Student: The target is a bacterial ester cyclase, possibly a single domain of it, with this sequence: MAGTLEIKELARKLYEDFWTEHDDAVADEIIAADFVDHHVPPEYPPGPEGLRRWAANTRGGFPDFKIKIHRIIAEAEWLACHIEFGGTHTGDFNGIAPTGQYAGAQAISIFRVSEGQFIESWEFADVPGFLEPLGMVLSPVDG

The starting binder is a nanobody: EVQLVESGGGVVQPGGSLRLSCVASRITYRLVLMAWYRQTPGNQRDWLATIRLNGNTKYADSVKGRFTVSRDNAKNTVYLQMNSLRPEDTALYYCRDEFFQYWGQGTLVTVSS

Computed backbone of the complex, before any changes:
Amino acid sequence: MAGTLEIKELARKLYEDFWTEHDDAVADEIIAADFVDHHVPPEYPPGPEGLRRWAANTRGGFPDFKIKIHRIIAEAEWLACHIEFGGTHTGDFNGIAPTGQYAGAQAISIFRVSEGQFIESWEFADVPGFLEPLGMVLSPVDG
Amino acid sequence: EVQLVESGGGVVQPGGSLRLSCVASRITYRLVLMAWYRQTPGNQRDWLATIRLNGNTKYADSVKGRFTVSRDNAKNTVYLQMNSLRPEDTALYYCRDEFFQYWGQGTLVTVSS
Repeated sequence: MAGTLEIKELARKLYEDFWTEHDDAVADEIIAADFVDHHVPPEYPPGPEGLRRWAANTRGGFPDFKIKIHRIIAEAEWLACHIEFGGTHTGDFNGIAPTGQYAGAQAISIFRVSEGQFIESWEFADVPGFLEPLGMVLSPVDG
Repeated sequence: EVQLVESGGGVVQPGGSLRLSCVASRITYRLVLMAWYRQTPGNQRDWLATIRLNGNTKYADSVKGRFTVSRDNAKNTVYLQMNSLRPEDTALYYCRDEFFQYWGQGTLVTVSS
């Protein structure tokens, strides 16, 4: 019960301040040193540095990348966030040459919080919907 | 549904080499961000290497210089070339599509003298 509004404020700081407004220093405030994002490739380090590098990779492909919060649900140490993200593909993104297309998707992210910081997260996104405008579609195998 | 299928595992002597393959079955798609992992009993899967659509790669320090990841986009296949194998490289090896979060079933590599 206590701290539910405080935990939801962490989501606002992450998605609005850090991701959308590019306040990279916020990561040091809200992300634990041993934070693990299970959605992010493990070549990125844990903690705030990993988040900043992952965000830089995303913004390299999509300089106008933004995240909108639809819903935040909090219970005890857990957050579930329904979000929508996207941007215009004007830079290289993981080896995909710029297409000029807008790409966006909705996602659900689950977080575990301890002592006012994110310590662990998972994300389940509409990856096909995000990648399809970039020319990366799934096709049946032709026999 | 998409399945990632690893192959090429087997038994090899120390100092030997193996090449593992990972191919998408049942569906053709571009392999945008692919990785190799390995797992020993009782442990979490360890990341080894990542390869991007354009061929750019990253390696874990434990395998850098001995393992090379490569791709053949025409065959929708990613490879792991493992050289100078050591007994501690014995593990179940997996490929993963990092964007779609699909895992393969794994292929066993045993390095024993």

How does it sit on the target?

Tutor: Every structure and outcome here is computed rather than measured, so treat each as plausible but unverified. Numbering runs sequentially along each chain, not by an antibody scheme.

In the binder's CDR1, I27, Y29, R30 and V32 cover a nonpolar patch formed by target I96, M136 and L138. In CDR2, R52 makes a salt bridge with target E43 and a hydrogen bond to target N94, while L53 and N54 lie against target G95. Binder Y37, W47, T50 and K58 gather around target P42 and E43. In CDR3, F99 meets target F93, N94 and L131, F100 rests on target V127, P128, L131 and L138, and Q101 hydrogen-bonds to target H39 and the backbone of target E123.

Student: Is the interaction likely to be reinforced by the binder replacement E98→Q?

Tutor: Yes, likely reinforced, and this variant becomes the baseline, the design we build on and compare against. Either side chain at this CDR3 position only grazes target H39, P41 and P42, so contacts don't explain the gain. Removing a negative charge near target E43 may help.

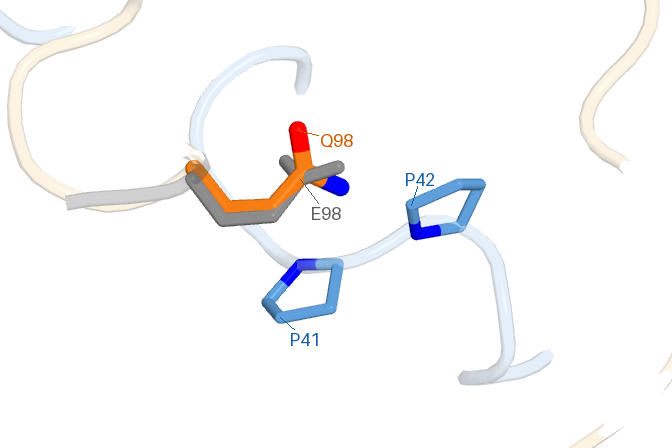
E98→Q beside target P41 and P42, with the old side chain gray, the new one orange and target residues blue. Throughout, dashed lines are the polar contacts of just the one model drawn; the text goes by what most predictions agree on, which may be fewer bonds.

Student: Which direction does binding move with R52→K?

Tutor: Downward, in the prediction. Lysine still leans on target N94 but loses the hydrogen bond to it and the salt bridge with target E43, and binder T50 stops packing against E43. Positive charge alone seems a poor substitute for arginine's reach and branched, hydrogen-bonding tip.

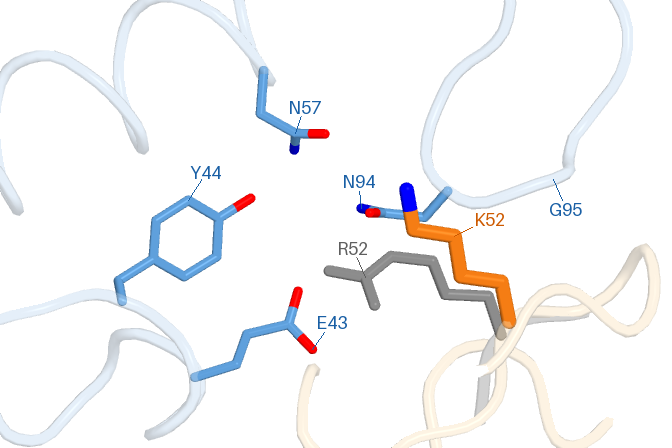
R52→K with target E43, Y44, N57, N94 and G95.

Student: A colleague thinks the Q98→W variant should bind more poorly than the baseline. Is that true?

Tutor: No, predicted binding is comparable, and Q98 stays. Where glutamine hardly reaches the target, tryptophan lies against target H39, V40 and P41 and hydrogen-bonds to the H39 backbone. Those contacts bring no clear benefit, which fits the idea that shedding glutamate's charge is what matters here.

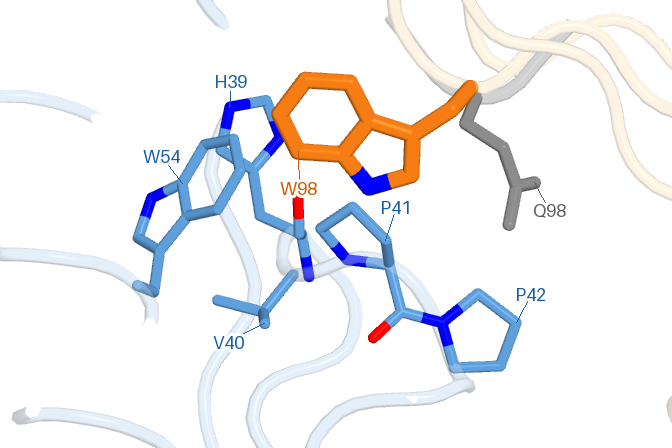
Q98→W with target H39, V40, P41, P42 and W54.

Student: Is L33→P likely to strengthen the interaction?

Tutor: No, it likely weakens it severely. This CDR1 leucine rests on target P41, and with proline the binder has no reliable placement. Proline restricts the backbone and lacks an amide hydrogen, so it may distort the loop.

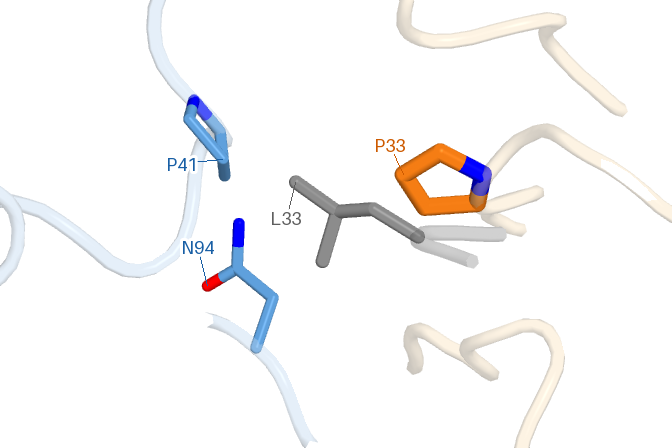
L33→P with target P41 and N94.

Student: Which way does binding go with L33→R?

Tutor: Sharply downward, as modelled. Again no dependable arrangement emerges, so there are no new contacts to read. A long, charged side chain presumably suits the nonpolar ring of target P41 much less than leucine does.

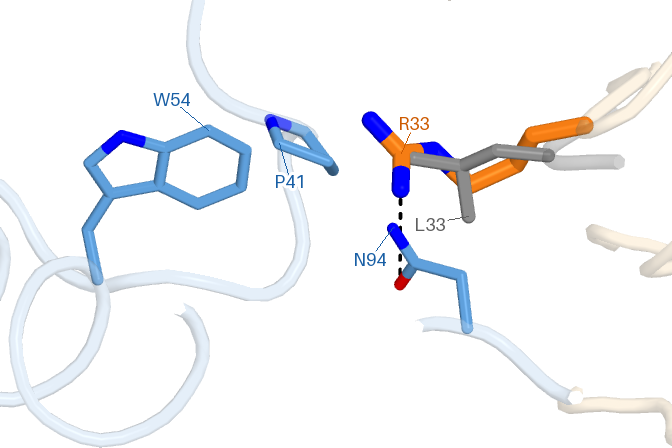
L33→R with target P41, W54 and N94.

Student: My colleague expects weaker binding from R30→F. Do you agree?

Tutor: No, computed binding is about the same, so R30 remains. Both side chains lie against target M136 from CDR1. Arginine's hydrocarbon stem and phenylalanine's ring may serve equally there, with the charge adding little.

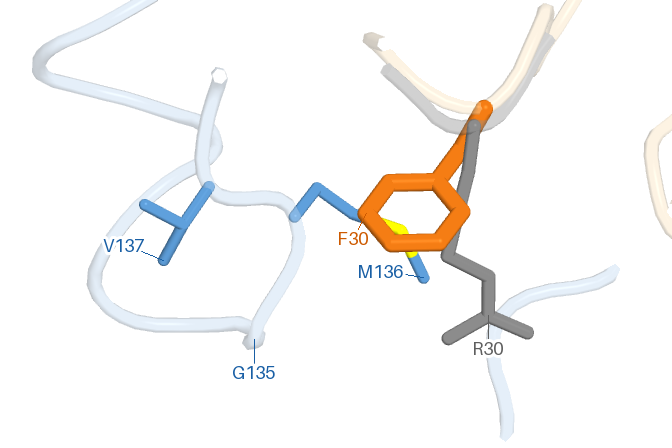
R30→F with target G135, M136 and V137.

Student: Is the interaction likely to be reinforced by F99→T?

Tutor: No, likely undermined. Phenylalanine presses on target F93 and N94, whereas threonine only brushes target V127 and L131. A small, partly polar side chain is probably a poor match for these largely hydrophobic surroundings.

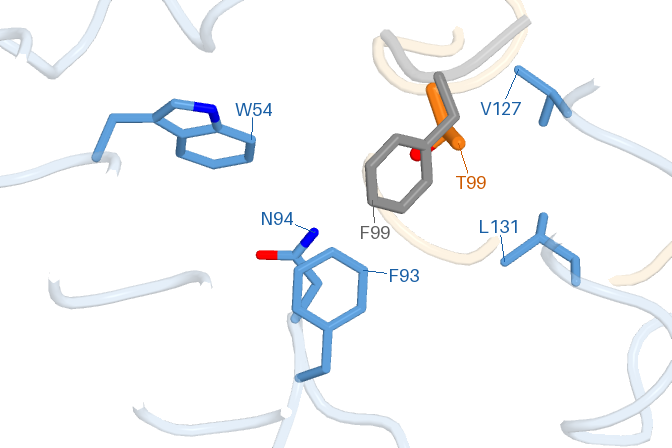
F99→T with target F93, N94, V127 and L131.

Student: Where does L33→M take binding?

Tutor: Downward, by prediction. Methionine keeps leucine's contact with target P41, but binder Q101 loses its hydrogen bond to the target E123 backbone. Taken with proline and arginine, this suggests that leucine's branched shape matters as well as its hydrophobicity.

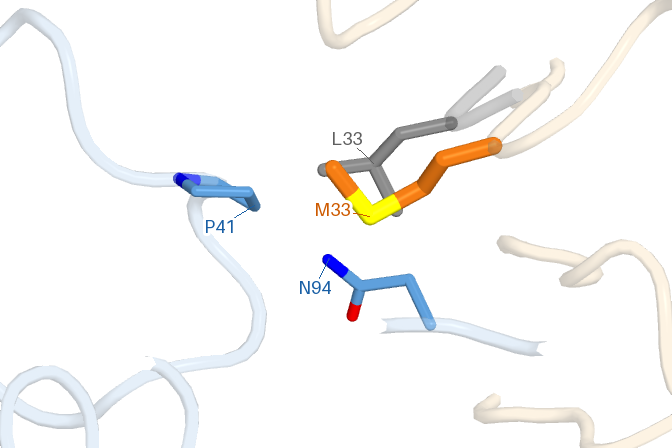
L33→M with target P41 and N94.

Student: Is my colleague justified in expecting Q101→R to bind more poorly than the baseline?

Tutor: Yes, predicted binding is far poorer. Glutamine hydrogen-bonds to the backbone of target E123, while the arginine variant cannot be placed with confidence. The site may need a neutral amide of just that length.

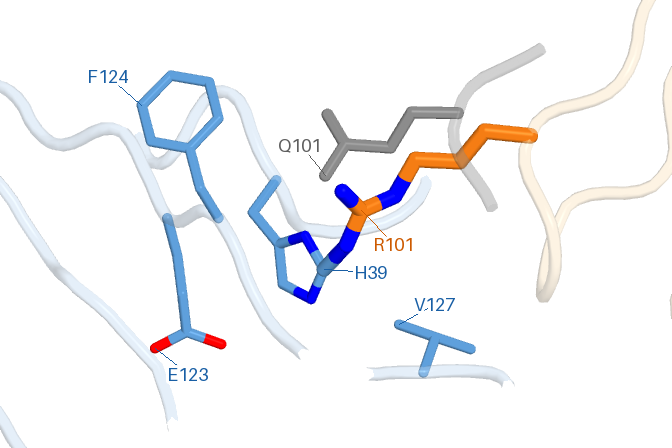
Q101→R with target H39, E123, F124 and V127.

Student: Is F99→G likely to reinforce the interaction?

Tutor: No, it likely undermines it badly. The ring that meets target F93 and N94 is gone, and no convincing complex results. Glycine may both leave a gap and make CDR3 too flexible.

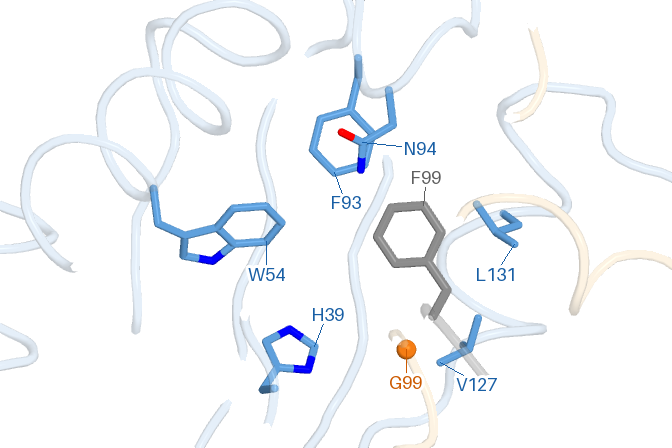
F99→G with target W54, F93, N94, V127 and L131.

Student: Which direction does binding move with F99→Y?

Tutor: Downward, as computed. Tyrosine stays against target F93 and trades packing on target N94 for a hydrogen bond to it. That bond may not repay the cost of fitting in a hydroxyl and stripping away its water.

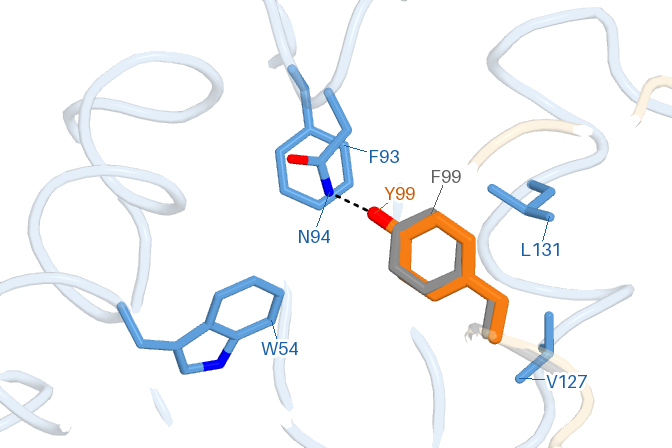
F99→Y with target W54, F93, N94, V127 and L131.

Student: My colleague suspects R52→Y weakens binding. Does that hold?

Tutor: Yes, and the predicted loss is large. Tyrosine still touches target N94, but the hydrogen bond to it and the salt bridge with target E43 vanish, as does binder K58's contact with E43. Lacking both arginine's charge and its flexibility may be why tyrosine fares worse than lysine.

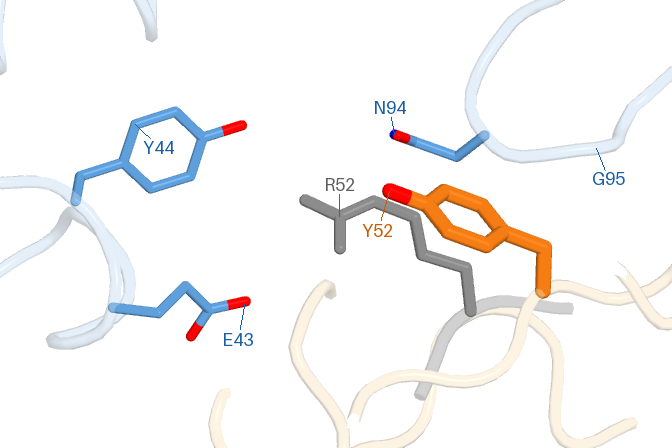
R52→Y with target E43, Y44, N94 and G95.

Student: Is the interaction likely to be strengthened by L53→Y?

Tutor: Yes, likely strengthened, and Y53 joins Q98 in the baseline. Tyrosine keeps leucine's contacts with target G95, I96 and M136 and adds a backbone-to-backbone hydrogen bond with target N94. Binder L33 now reaches N94 too, although binder R52 loses its hydrogen bond there and binder F100 leaves target L138. The broad ring may seat CDR2 better against this target loop.

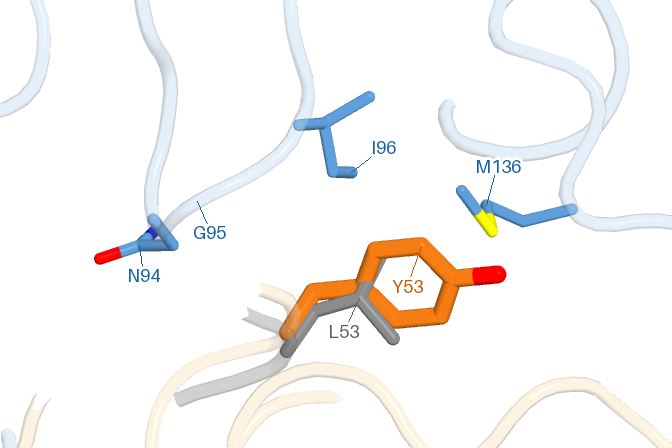
L53→Y with target N94, G95, I96 and M136.

Student: Which way does binding go with F100→H?

Tutor: Nowhere; it is predicted to stay flat, and F100 is kept. Histidine holds on to target V127 and P128 but not L131. A smaller, more polar ring apparently covers this helical patch well enough.

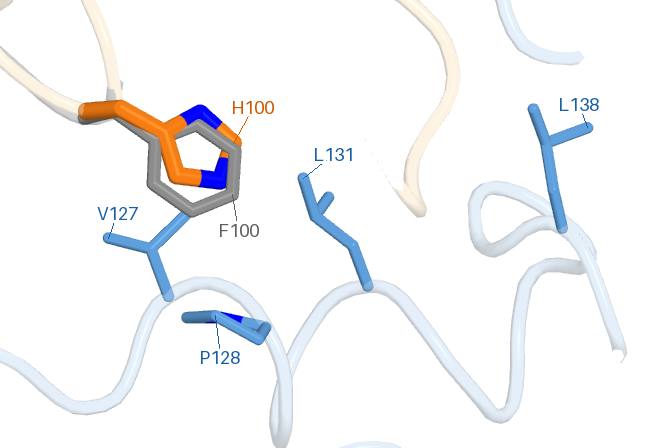
F100→H with target V127, P128, L131 and L138.

Student: Should T28→S bind more poorly than the baseline, as my colleague thinks?

Tutor: No, modelled binding is comparable, and T28 stays. Threonine's backbone hydrogen-bonds to that of target S139, whereas serine merely skims target V137 and L138. Binder F100 also slips off target L131. This part of CDR1 seems to tolerate some rearrangement.

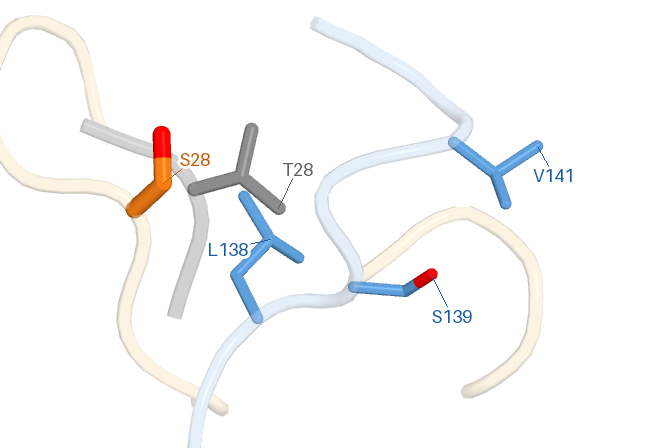
T28→S with target L138, S139 and V141.

Student: Is the interaction likely to be reinforced by F100→K?

Tutor: No, likely much undermined. Phenylalanine covers target V127, P128 and L131, and with lysine no trustworthy binding position appears. Since histidine is tolerated, the trouble is probably a full charge on a nonpolar surface, the loss of a flat ring, or both.

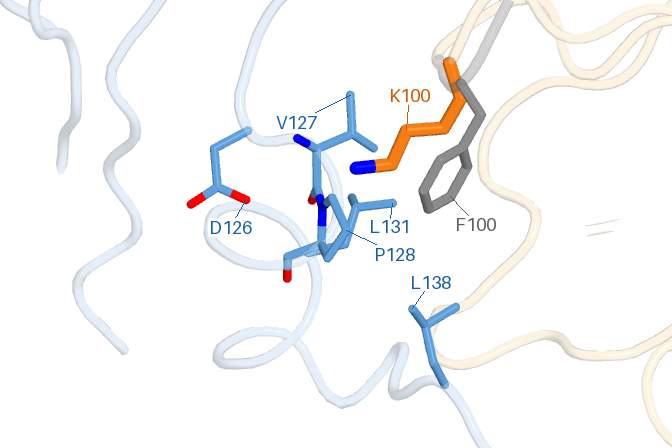
F100→K, laid onto the earlier design's pose, with target D126, V127, P128, L131 and L138.

Student: Which direction does binding move with F99→L?

Tutor: Upward, in the prediction, so L99 enters the baseline. The contacts don't explain it. Phenylalanine sits against target F93, N94 and L131, while leucine only grazes target N94, V127 and L131. Target E43 also loses its salt bridge with binder R52 and its contact with binder K58. Given threonine, glycine and tyrosine, I infer that the position favors a fully nonpolar side chain of some bulk, with leucine easier to fit than a ring.

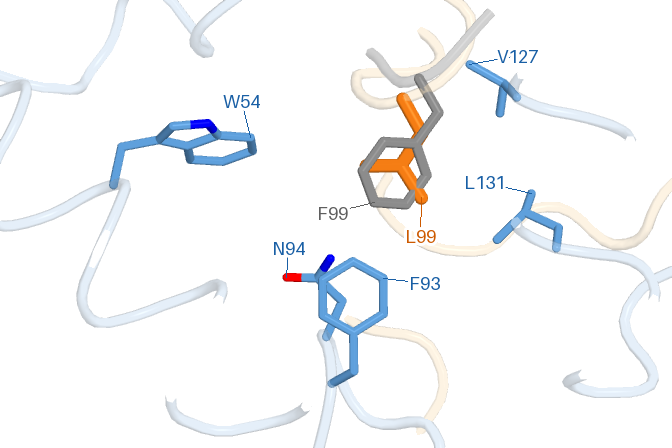
F99→L with target W54, F93, N94, V127 and L131.

Student: My colleague expects V32→Q to bind more poorly than the baseline. Is that so?

Tutor: Yes, predicted binding is far weaker. This CDR1 valine nestles among target I96, L131 and M136, and the glutamine variant finds no reliable fit. A longer, polar side chain probably lacks room or hydrogen-bond partners in that hydrophobic cluster.

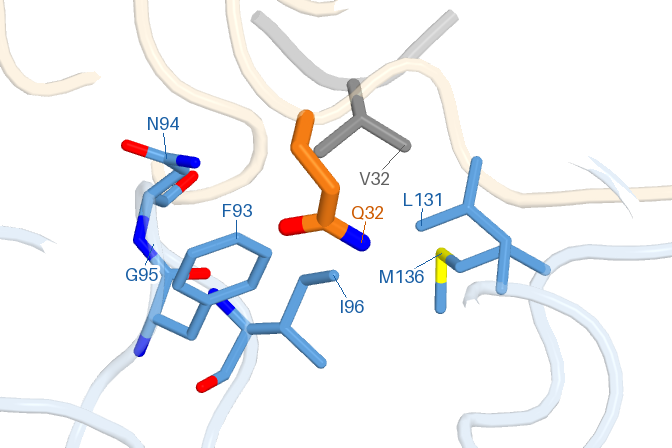
V32→Q, laid onto the earlier design's pose, with target F93, I96, L131 and M136.

Student: Which design comes out best overall?

Tutor: The one carrying L53→Y + E98→Q + F99→L. It is predicted to bind far better than the starting design, with a confidently modelled interface. Its sequence is: EVQLVESGGGVVQPGGSLRLSCVASRITYRLVLMAWYRQTPGNQRDWLATIRYNGNTKYADSVKGRFTVSRDNAKNTVYLQMNSLRPEDTALYYCRDQLFQYWGQGTLVTVSS

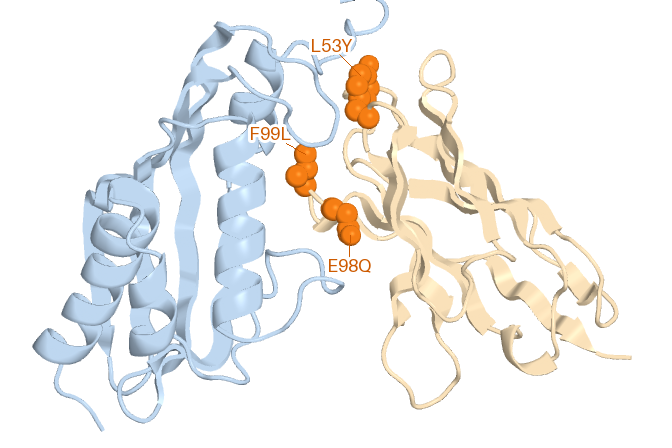
The whole final complex, with the target pale blue, the binder pale orange and the side chains that differ from the start as orange spheres.

Student: What does this target want from a binder?

Tutor: The predictions favor nonpolar cover for the target surface around I96, V127, P128, L131 and M136. On the binder, that means a compact hydrophobe such as valine at 32, leucine at 99, and a ring at 100, either phenylalanine or histidine. Along the target loop from N94 to I96, they favor binder leucine at 33 and tyrosine at 53.

Among the binder's polar positions, they favor glutamine at 101, bonded to the target E123 backbone, and an uncharged residue at 98. In the final design, binder Q98, W47 and T50 all hydrogen-bond to target E43. Arginine is preferred at binder 52, against target N94, though its salt bridge is absent from the final design and so may not be the whole reason. Binder positions 28 and 30 look more forgiving.

The predictions argue against positive charge at binder 33, 100 or 101, proline or methionine at 33, glutamine at 32, lysine or tyrosine at 52, and glycine or a hydroxyl-bearing side chain at 99. Overall, they favor matching each side chain's shape and polarity to its surroundings over simply adding contacts.